The starting design is an antibody Fv that sits across a largely helical face of its target, a DUF4404 family protein from a Betaproteobacteria bacterium. All structures here are computed, and the effect of each substitution is inferred from how a model rates the interface, not from measurement.

Target: MSEPQNSASTGSERKVDLREVERLVTAIEDDLAKVRSGSADVQALRDEVDSLKQLLDSGATTHEPVHDRLRSLHGLLDTLVDDAIQGARYVAEIGRMLGM

Starting design: VH: EVQLQQSGPELVKPGASVKMSCKASGYDFLDFPIHWVKQKPGQGLEWIGYIFAGYNLIKYNEKFKGKATLTSDKSSSTAYMELSSLASEDSAVYYCARKTWEGVILYWGQGTLVTVSA VL: NIMMTQSPSSLAVSAGEKVTMSCKSSQSLLDSESNINFLAWYQQKPGQSPKLLIYWASTRASGVPDRFTGSGSGTDFTLTISSVQAEDLAVYYCHQYYRGTTFGGGTKLEIK

Modelled complex:
């Protein structure tokens, strides 16, 4: 099986795999369905997940809007403490996706 | 490069309040929370809370509710912490800090020394 | 709340000696899906801000010398300095970032 090679260069922009982003969104949605809290941080997270899902569903595939949503999502997950959401895991995953 | 520049040392009397600043540069201030950490002389590190200006979210360690108040100014990329009703146990160095994309704290301000003296 | 306990509270060694210090958490810091331990080690030299040494339990931060090694998993973690140097005089803190933020009480390393 041949995959396109990611050109590695210092400072090169990293392309996100939209299928990975879709799996991420689904996983976070599944966790959010278990969250009982209506706190402001949880609601902000729900809104950002919905926004990213709508972007993906629209078929728009330009890099910048997806990167922007992932950056926002990362920040929210990094601040969240909840038994149903392992924020640290998603933070690490998004950091990898963004090439950080 | 990411930098957090904190305001200078404060010498204050018991019962007073103090407000310190943390100016962020080298990144989009709205993309990351600013964390605050207390360190009493010769003692360990204690998390106070964060402010996430991009979402107007603030969270406190329960121990510091009523003691610390976090605010920010988005236009100047500056986070603030106000400490109220100062007592001797509030004498400490206070750091602001930011995490990496991996979620670990990497960037620390130089610290603001607060000394509460009669 | 995840409690972090460090031991010993202090130790003194001669330059060139090997040291180990322990950090224990009240709950597992291992995320089974990612297989990541969300544990970091910091070095704080006198009069300085903390400096990141190790994250993900065993990954050295950029510019950290090879003599610093993090190990362990779950609830038990170790920082090892294979050949202590004079500039290693510091307090070493562990830090969990799995659920919120908690620091250990620190281990003070002195050089005889």
């Amino acid at each position: 099986m041949s995959e396109p090679q990611n050109s590695a260069s210092t400072g090169s922009e990293r392309k996100v795999d939209l299928r990975e982003v879709e799996r991420l969104v689904t996983a976070i949605e599944d966790d959010l369905a278990k969250v009982r809290s209506g706190s402001a941080d949880v609601q902000a997270l729900r809104d950002e997940v919905d926004s990213l899902k709508q972007l993906l569903d629209s078929g728009a595939t330009t890099h910048e809007p997806v990167h922007d949503r992932l950056r926002s999502l990362h920040g929210l997950l990094d601040t969240l403490v909840d038994d149903a959401i392992q924020g640290a895991r998603y933070v690490a995953e998004i950091g990898r996706m963004l090439g950080m | 490069e990411v930098q957090l520049q904190q305001s200078g040392p404060e010498l204050v009397k018991p019962g007073a309040s103090v407000k310190m600043s943390c100016k962020a540069s080298g990144y989009d201030f709205l993309d990351f929370p600013i964390h605050w950490v207390k360190q009493k002389p010769g003692q360990g590190l204690e998390w106070i809370g964060y402010i996430f200006a991009g979402y107007n979210l603030i969270k406190y360690n329960e121990k510091f509710k009523g003691k610390a108040t976090l605010t920010s100014d988005k236009s100047s990329s500056t986070a603030y912490m106000e400490l109220s009703s100062l007592a001797s146990e509030d004498s400490a160095v206070y750091y602001c800090a930011r995490k990496t994309w991996e979620g670990v704290i990497l960037y620390w301000g130089q610290g603001t020394l607060v000394t509460v003296s009669a | 709340n995840i409690m972090m306990t460090q031991s010993p509270s202090s130790l003194a060694v001669s330059a060139g000696e090997k040291v180990t210090m322990s950090c224990k958490s009240s709950q597992s810091l291992l995320d089974s899906e990612s297989n990541i331990n969300f544990l970091a080690w910091y070095q704080q030299k006198p009069g300085q801000s903390p400096k990141l040494l190790i994250y993900w339990a065993s990954t050295r931060a950029s510019g950290v010398p090879d003599r610093f090694t993090g190990s362990g998993s779950g609830t038990d973690f170790t920082l090892t300095i294979s050949s202590v140097q004079a500039e290693d005089l510091a307090v070493y803190y562990c830090h969990q970032y799995y659920r919120g933020t908690t620091f250990g009480g620190g281990t003070k390393l002195e050089i005889k």

Binder residues carry H: for the heavy chain or L: for the light chain, and target residues have no prefix. Numbering is sequential along each chain.

CDR-H2 lies over G75, L76 and T79 and reaches the helix bearing A40 to E48. CDR-H3 meets R71, H74, D78 and the target's C-terminal end, while CDR-H1 touches R71 and T79. In the light chain, CDR-L1 gathers around R89, and CDR-L3 follows the loop containing D82, D83 and Q86. Each round modifies the working design, the best one so far.

In round 1, what does L:E33R do to a CDR-L1 site where glutamate rests against R89 and forms a salt bridge with it?

Prediction: The variant ranks far lower than the starting design and is dropped. The model cannot place it with confidence. Reversing the charge probably turns attraction to R89 into repulsion.

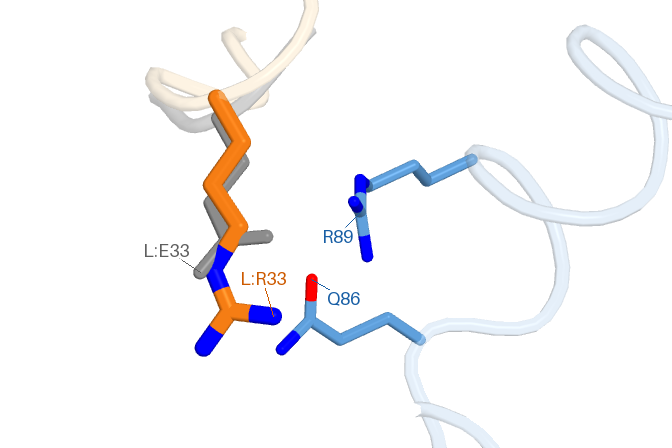
L:E33R near Q86 and R89, with the old side chain in gray, the new one in orange and target residues in blue. Each close-up shows one of several predicted models, with close polar atoms joined by dashes; the text goes by what most predictions agree on, which may be fewer bonds.

H:W101 in CDR-H3 lies against R71, H74, L98 and M100, with a backbone hydrogen bond to H74. What follows from H:W101D in round 2?

Prediction: It is expected to reduce affinity sharply, so tryptophan stays. No reliable pose emerges. A small, charged aspartate presumably cannot cover the broad, partly nonpolar surface that the indole ring occupies.

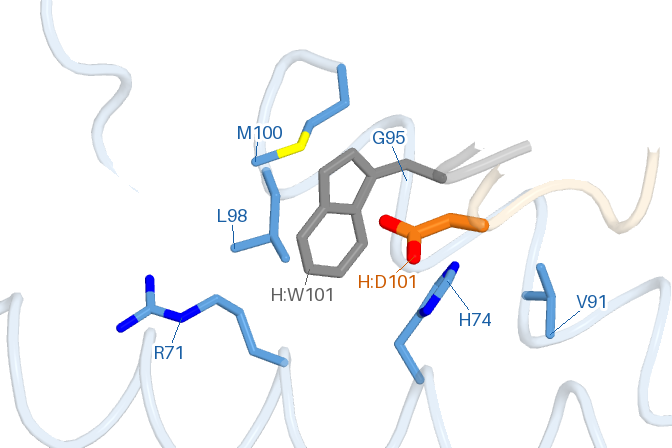
H:W101D laid onto the earlier design's pose, with R71, H74, L98 and M100 among its neighbors.

Round 3 brings H:Y55E to CDR-H2, where tyrosine contacts A44, E48 and L76 and hydrogen-bonds to E48 and S72. How does glutamate compare?

Prediction: This is a poorer predicted binder and is set aside. Glutamate keeps the S72 hydrogen bond and L76 contact but loses A44 and E48, while L:R99 gains a hydrogen bond to the D83 backbone. The likely costs are the missing aromatic ring and a negative charge near E48.

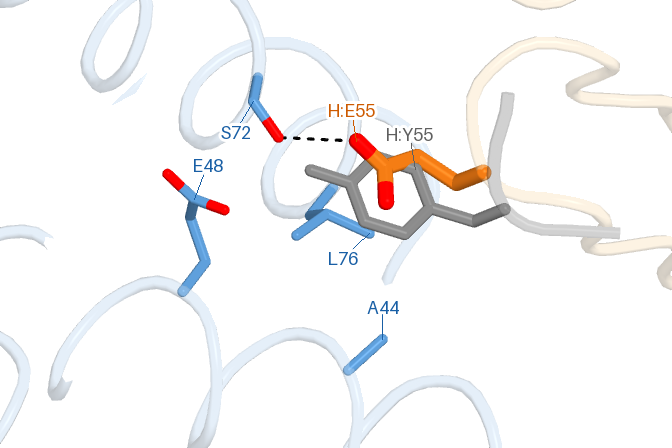
H:Y55E with A44, E48, S72 and L76.

What happens in round 4, when H:D31N neutralizes the CDR-H1 aspartate that forms a salt bridge with R71?

Prediction: The ranking is about the same, and the working design keeps aspartate. Asparagine only grazes R71 and G75. This salt bridge seems to add little, perhaps because water competes well for both charges.

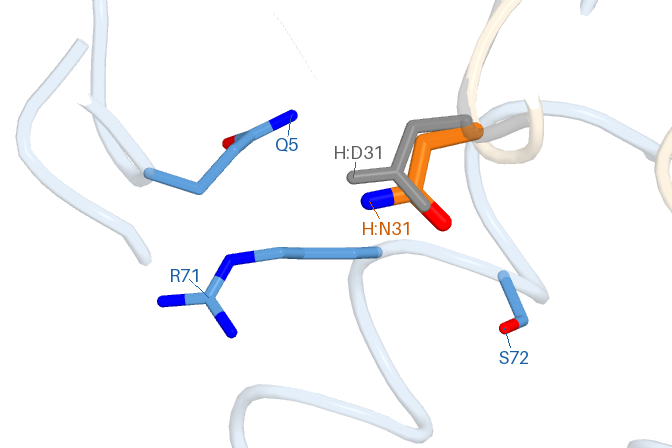
H:D31N with Q5, R71 and S72.

Round 5 combines H:W101S + L:Y97Q. The tryptophan spans R71, H74, L98 and M100, while the CDR-L3 tyrosine just brushes A88. How does the pair fare?

Prediction: The variant is less likely to bind, by the model, and is not kept. Serine retains the backbone hydrogen bond to H74 but packs only against M100, and H:D31 loses its salt bridge to R71. Glutamine still brushes A88. Lost tryptophan packing is a plausible cause, though the two effects cannot be separated.

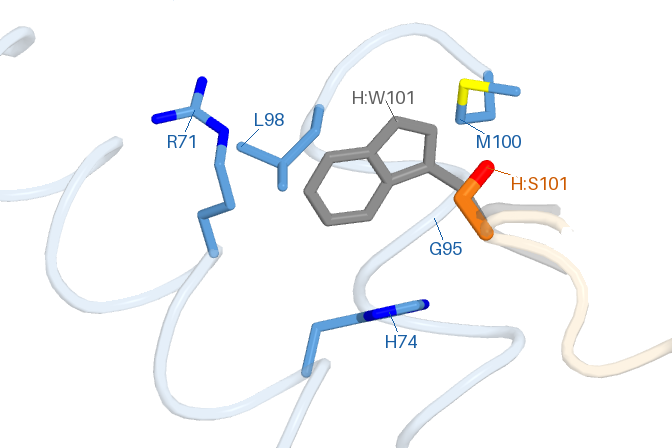
H:W101S with R71, H74, G95, L98 and M100.

H:K99 in CDR-H3 lies along D78 and forms a salt bridge with it. Where does H:K99T leave the design in round 6?

Prediction: It ranks far lower, and lysine remains. The complex is too uncertain to describe. Threonine is short and neutral, so the result suggests that reaching D78 with a positive charge matters.

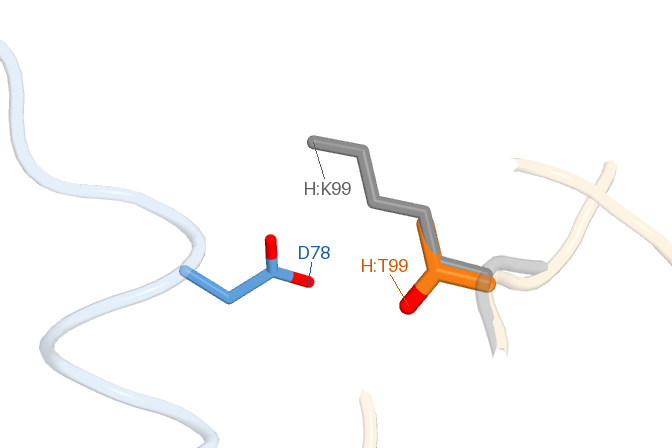
H:K99T laid onto the earlier design's pose, beside D78.

In round 7, L:E33Q + L:F38I changes both the glutamate paired with R89 and the CDR-L1 phenylalanine resting on A88 and A92. What is the effect?

Prediction: Together they are predicted to diminish binding greatly, and neither is retained. The model finds no convincing placement. Losing the charge at L:E33 would fit round 1, but replacing a flat ring with branched isoleucine may also contribute.

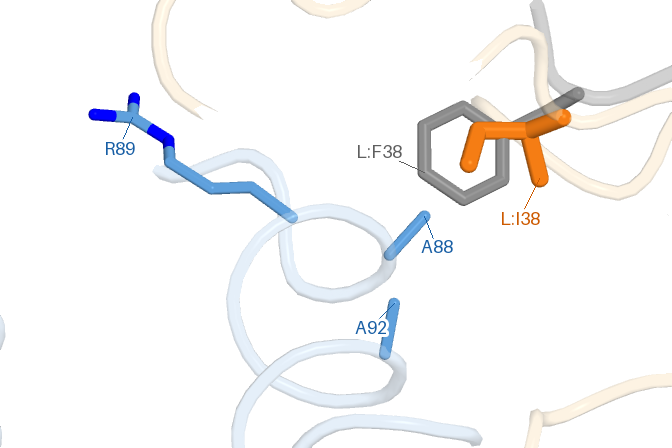
L:F38I with A88, R89 and A92.

L:G100 in CDR-L3 makes only glancing contact with V81. What does the long side chain of L:G100R bring in round 8?

Prediction: The design ranks lower, so glycine stays. Arginine packs against V81 and hydrogen-bonds to its backbone, gains that do not explain the decline. The loop may need glycine's backbone freedom.

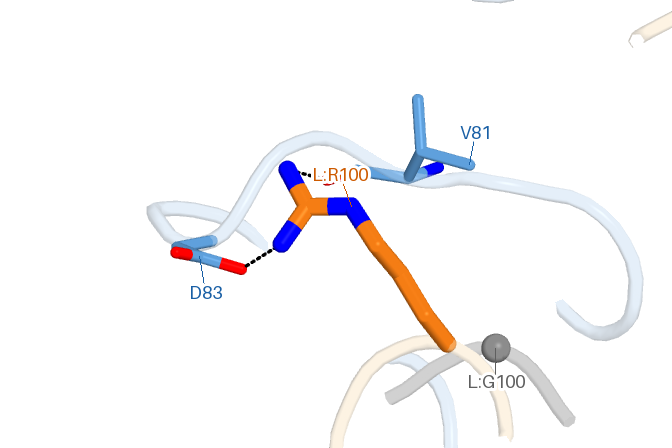
L:G100R with V81 and D83.

Round 9 tries H:T100S at a CDR-H3 position that scarcely reaches H74. What comes of removing a methyl group?

Prediction: The result is a better predicted binder and becomes the working design. Serine's contact with H74 is just as faint, and L:F38 no longer packs against A92. The contacts do not account for the gain, though an unbranched residue might let the loop settle more easily between H:K99 and H:W101.

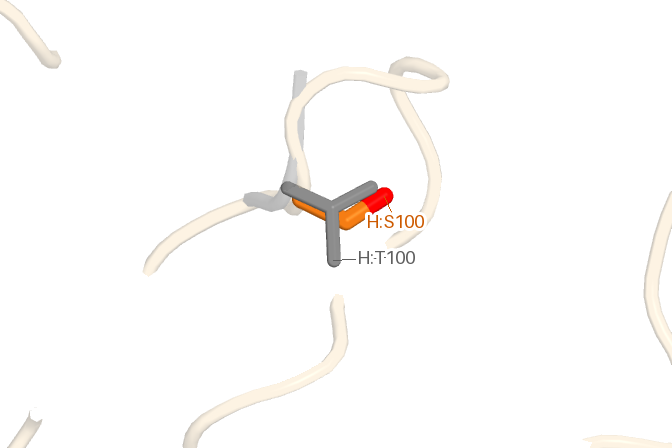
H:T100S, with no target residue close enough to be drawn.

L:D31 in CDR-L1 presses against R89 and forms a salt bridge with it. How does the longer acid of L:D31E do in round 10?

Prediction: Expected affinity is essentially unchanged, and aspartate is retained. Glutamate touches R89 without the salt bridge, while L:R99 picks up contact with V81. The exact pairing appears dispensable, possibly because L:E33 still engages R89.

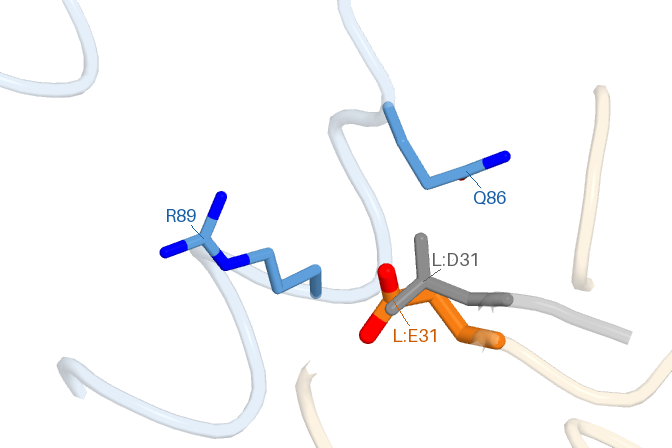
L:D31E with Q86 and R89.

Round 11 applies H:Y55M + H:G103W. The tyrosine now contacts E48, S72 and L76, with hydrogen bonds to E48 and S72, while the CDR-H3 glycine skims D78 and V91. How does the model respond?

Prediction: It ranks the variant far lower, and both substitutions are discarded. There is no trustworthy pose to inspect. Tryptophan may crowd the space around the glycine, and methionine lacks the tyrosine's ring, but neither can be blamed alone.

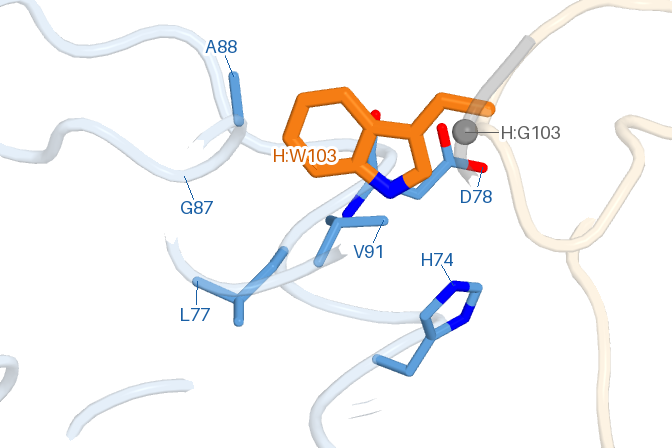
H:G103W with H74, L77, D78, G87, A88 and V91.

What about H:F52Y + H:Y55F in round 12? This adds a hydroxyl to the CDR-H2 ring lying on G75 and L76, and removes one from the ring that hydrogen-bonds to E48 and S72.

Prediction: The pair is predicted to boost binding, and both join H:T100S in the working design. H:Y52 covers T79 as well as G75 and L76, and H:F55 stays against E48, S72 and L76 without the hydrogen bonds. Elsewhere, H:D31 gains packing on R71, H:K59 loses its salt bridge to D41, and L:R99 loses packing on D83. The ring at H:55 seems more important than its hydroxyl, although neither substitution can take sole credit.

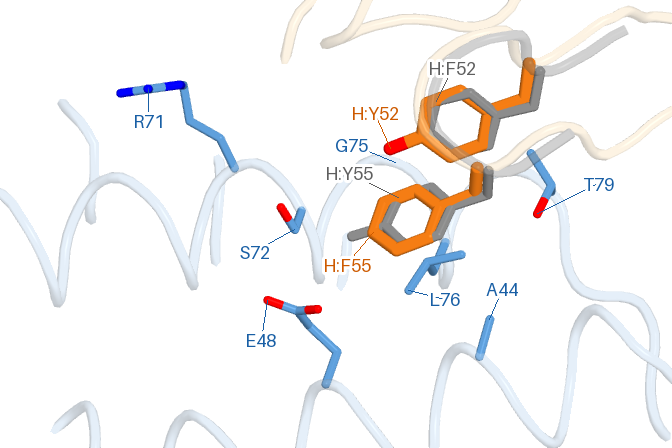
H:F52Y + H:Y55F, with neighbors including E48, S72, G75, L76 and T79.

H:P33 in CDR-H1 rests on T79. What does H:P33L change in round 13?

Prediction: It is expected to enhance affinity and is carried forward. Leucine keeps T79 and extends to G75 and D78. Its larger nonpolar side chain probably fills the space along this helix more completely.

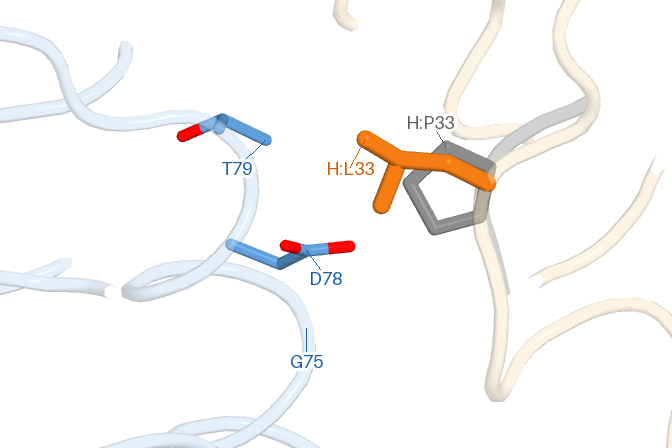
H:P33L with G75, D78 and T79.

Round 14 turns to the framework with L:Y55R, where tyrosine has no consistent contact with the target. How does arginine fare?

Prediction: The variant is about as likely to bind, by the model, and is not adopted. Arginine hydrogen-bonds to the backbone of S2, while H:E102 comes near the similarly charged E3. These effects may cancel, or contacts at the target's N-terminus may simply count for little.

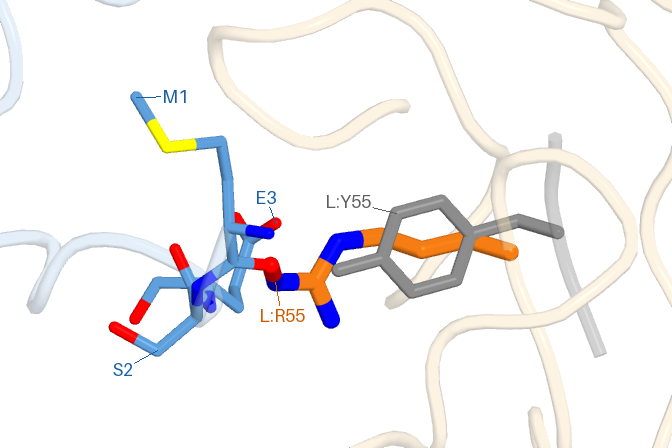
L:Y55R with M1, S2 and E3.

H:K59 in CDR-H2 now only brushes T79 and V81. What does H:K59R offer in round 15?

Prediction: The design ranks about level, so lysine stays. Arginine forms a salt bridge with D41, hydrogen-bonds to the T79 backbone and leans on V81. The contacts do not explain the lack of gain, though ordering and desolvating a long charged side chain could offset them.

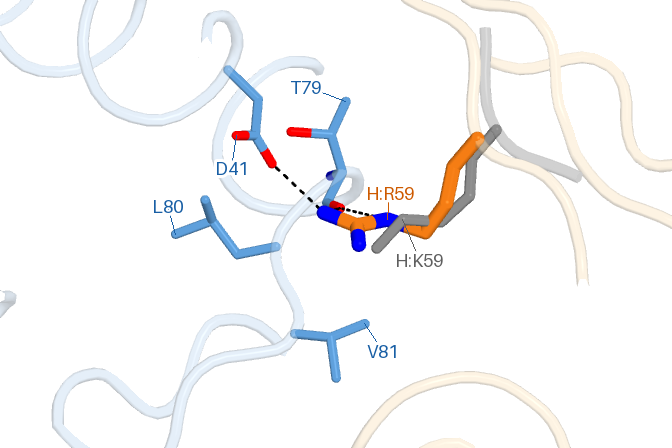
H:K59R with D41, T79, L80 and V81.

The best design overall carries H:P33L + H:F52Y + H:Y55F + H:T100S, with the light chain unchanged. It ranks far higher than the start, and its interface is predicted with confidence.

Final design: VH: EVQLQQSGPELVKPGASVKMSCKASGYDFLDFLIHWVKQKPGQGLEWIGYIYAGFNLIKYNEKFKGKATLTSDKSSSTAYMELSSLASEDSAVYYCARKSWEGVILYWGQGTLVTVSA VL: NIMMTQSPSSLAVSAGEKVTMSCKSSQSLLDSESNINFLAWYQQKPGQSPKLLIYWASTRASGVPDRFTGSGSGTDFTLTISSVQAEDLAVYYCHQYYRGTTFGGGTKLEIK

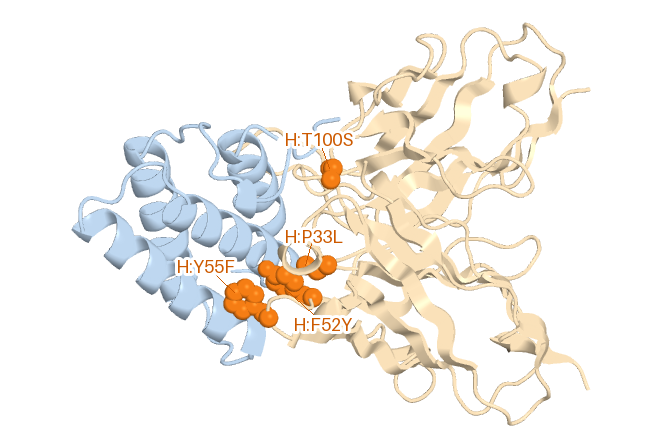
The final complex, with the target in pale blue, the binder in pale orange and side chains that differ from the start as orange spheres.

What, then, does this target want from a binder? The predictions favor a large aromatic side chain at H:101, against R71, H74, L98 and M100. They also favor close packing from S72 to T79, supplied by leucine at H:33 and the combination of tyrosine at H:52 with phenylalanine at H:55. The charges that appear to matter most are H:K99 opposite D78 and L:E33 opposite R89. Around these, H:Y50 meets T79, L:F38 rests on A88, and L:Y98 and L:R99 hold the loop from V81 to Q86, though their individual contributions are untested.

Within the CDR3 loops, the predictions favor serine at H:100, glycine at L:100 and, less certainly, glycine at H:103. They argue against replacing the rings at H:55 or H:101 with acids, reversing the charge at L:33, or trading H:K99 for a short neutral residue. Polar contacts gained or lost at H:31, H:59, L:31 and L:55 make little predicted difference, so an extra hydrogen bond or salt bridge is not by itself a reason to expect tighter binding.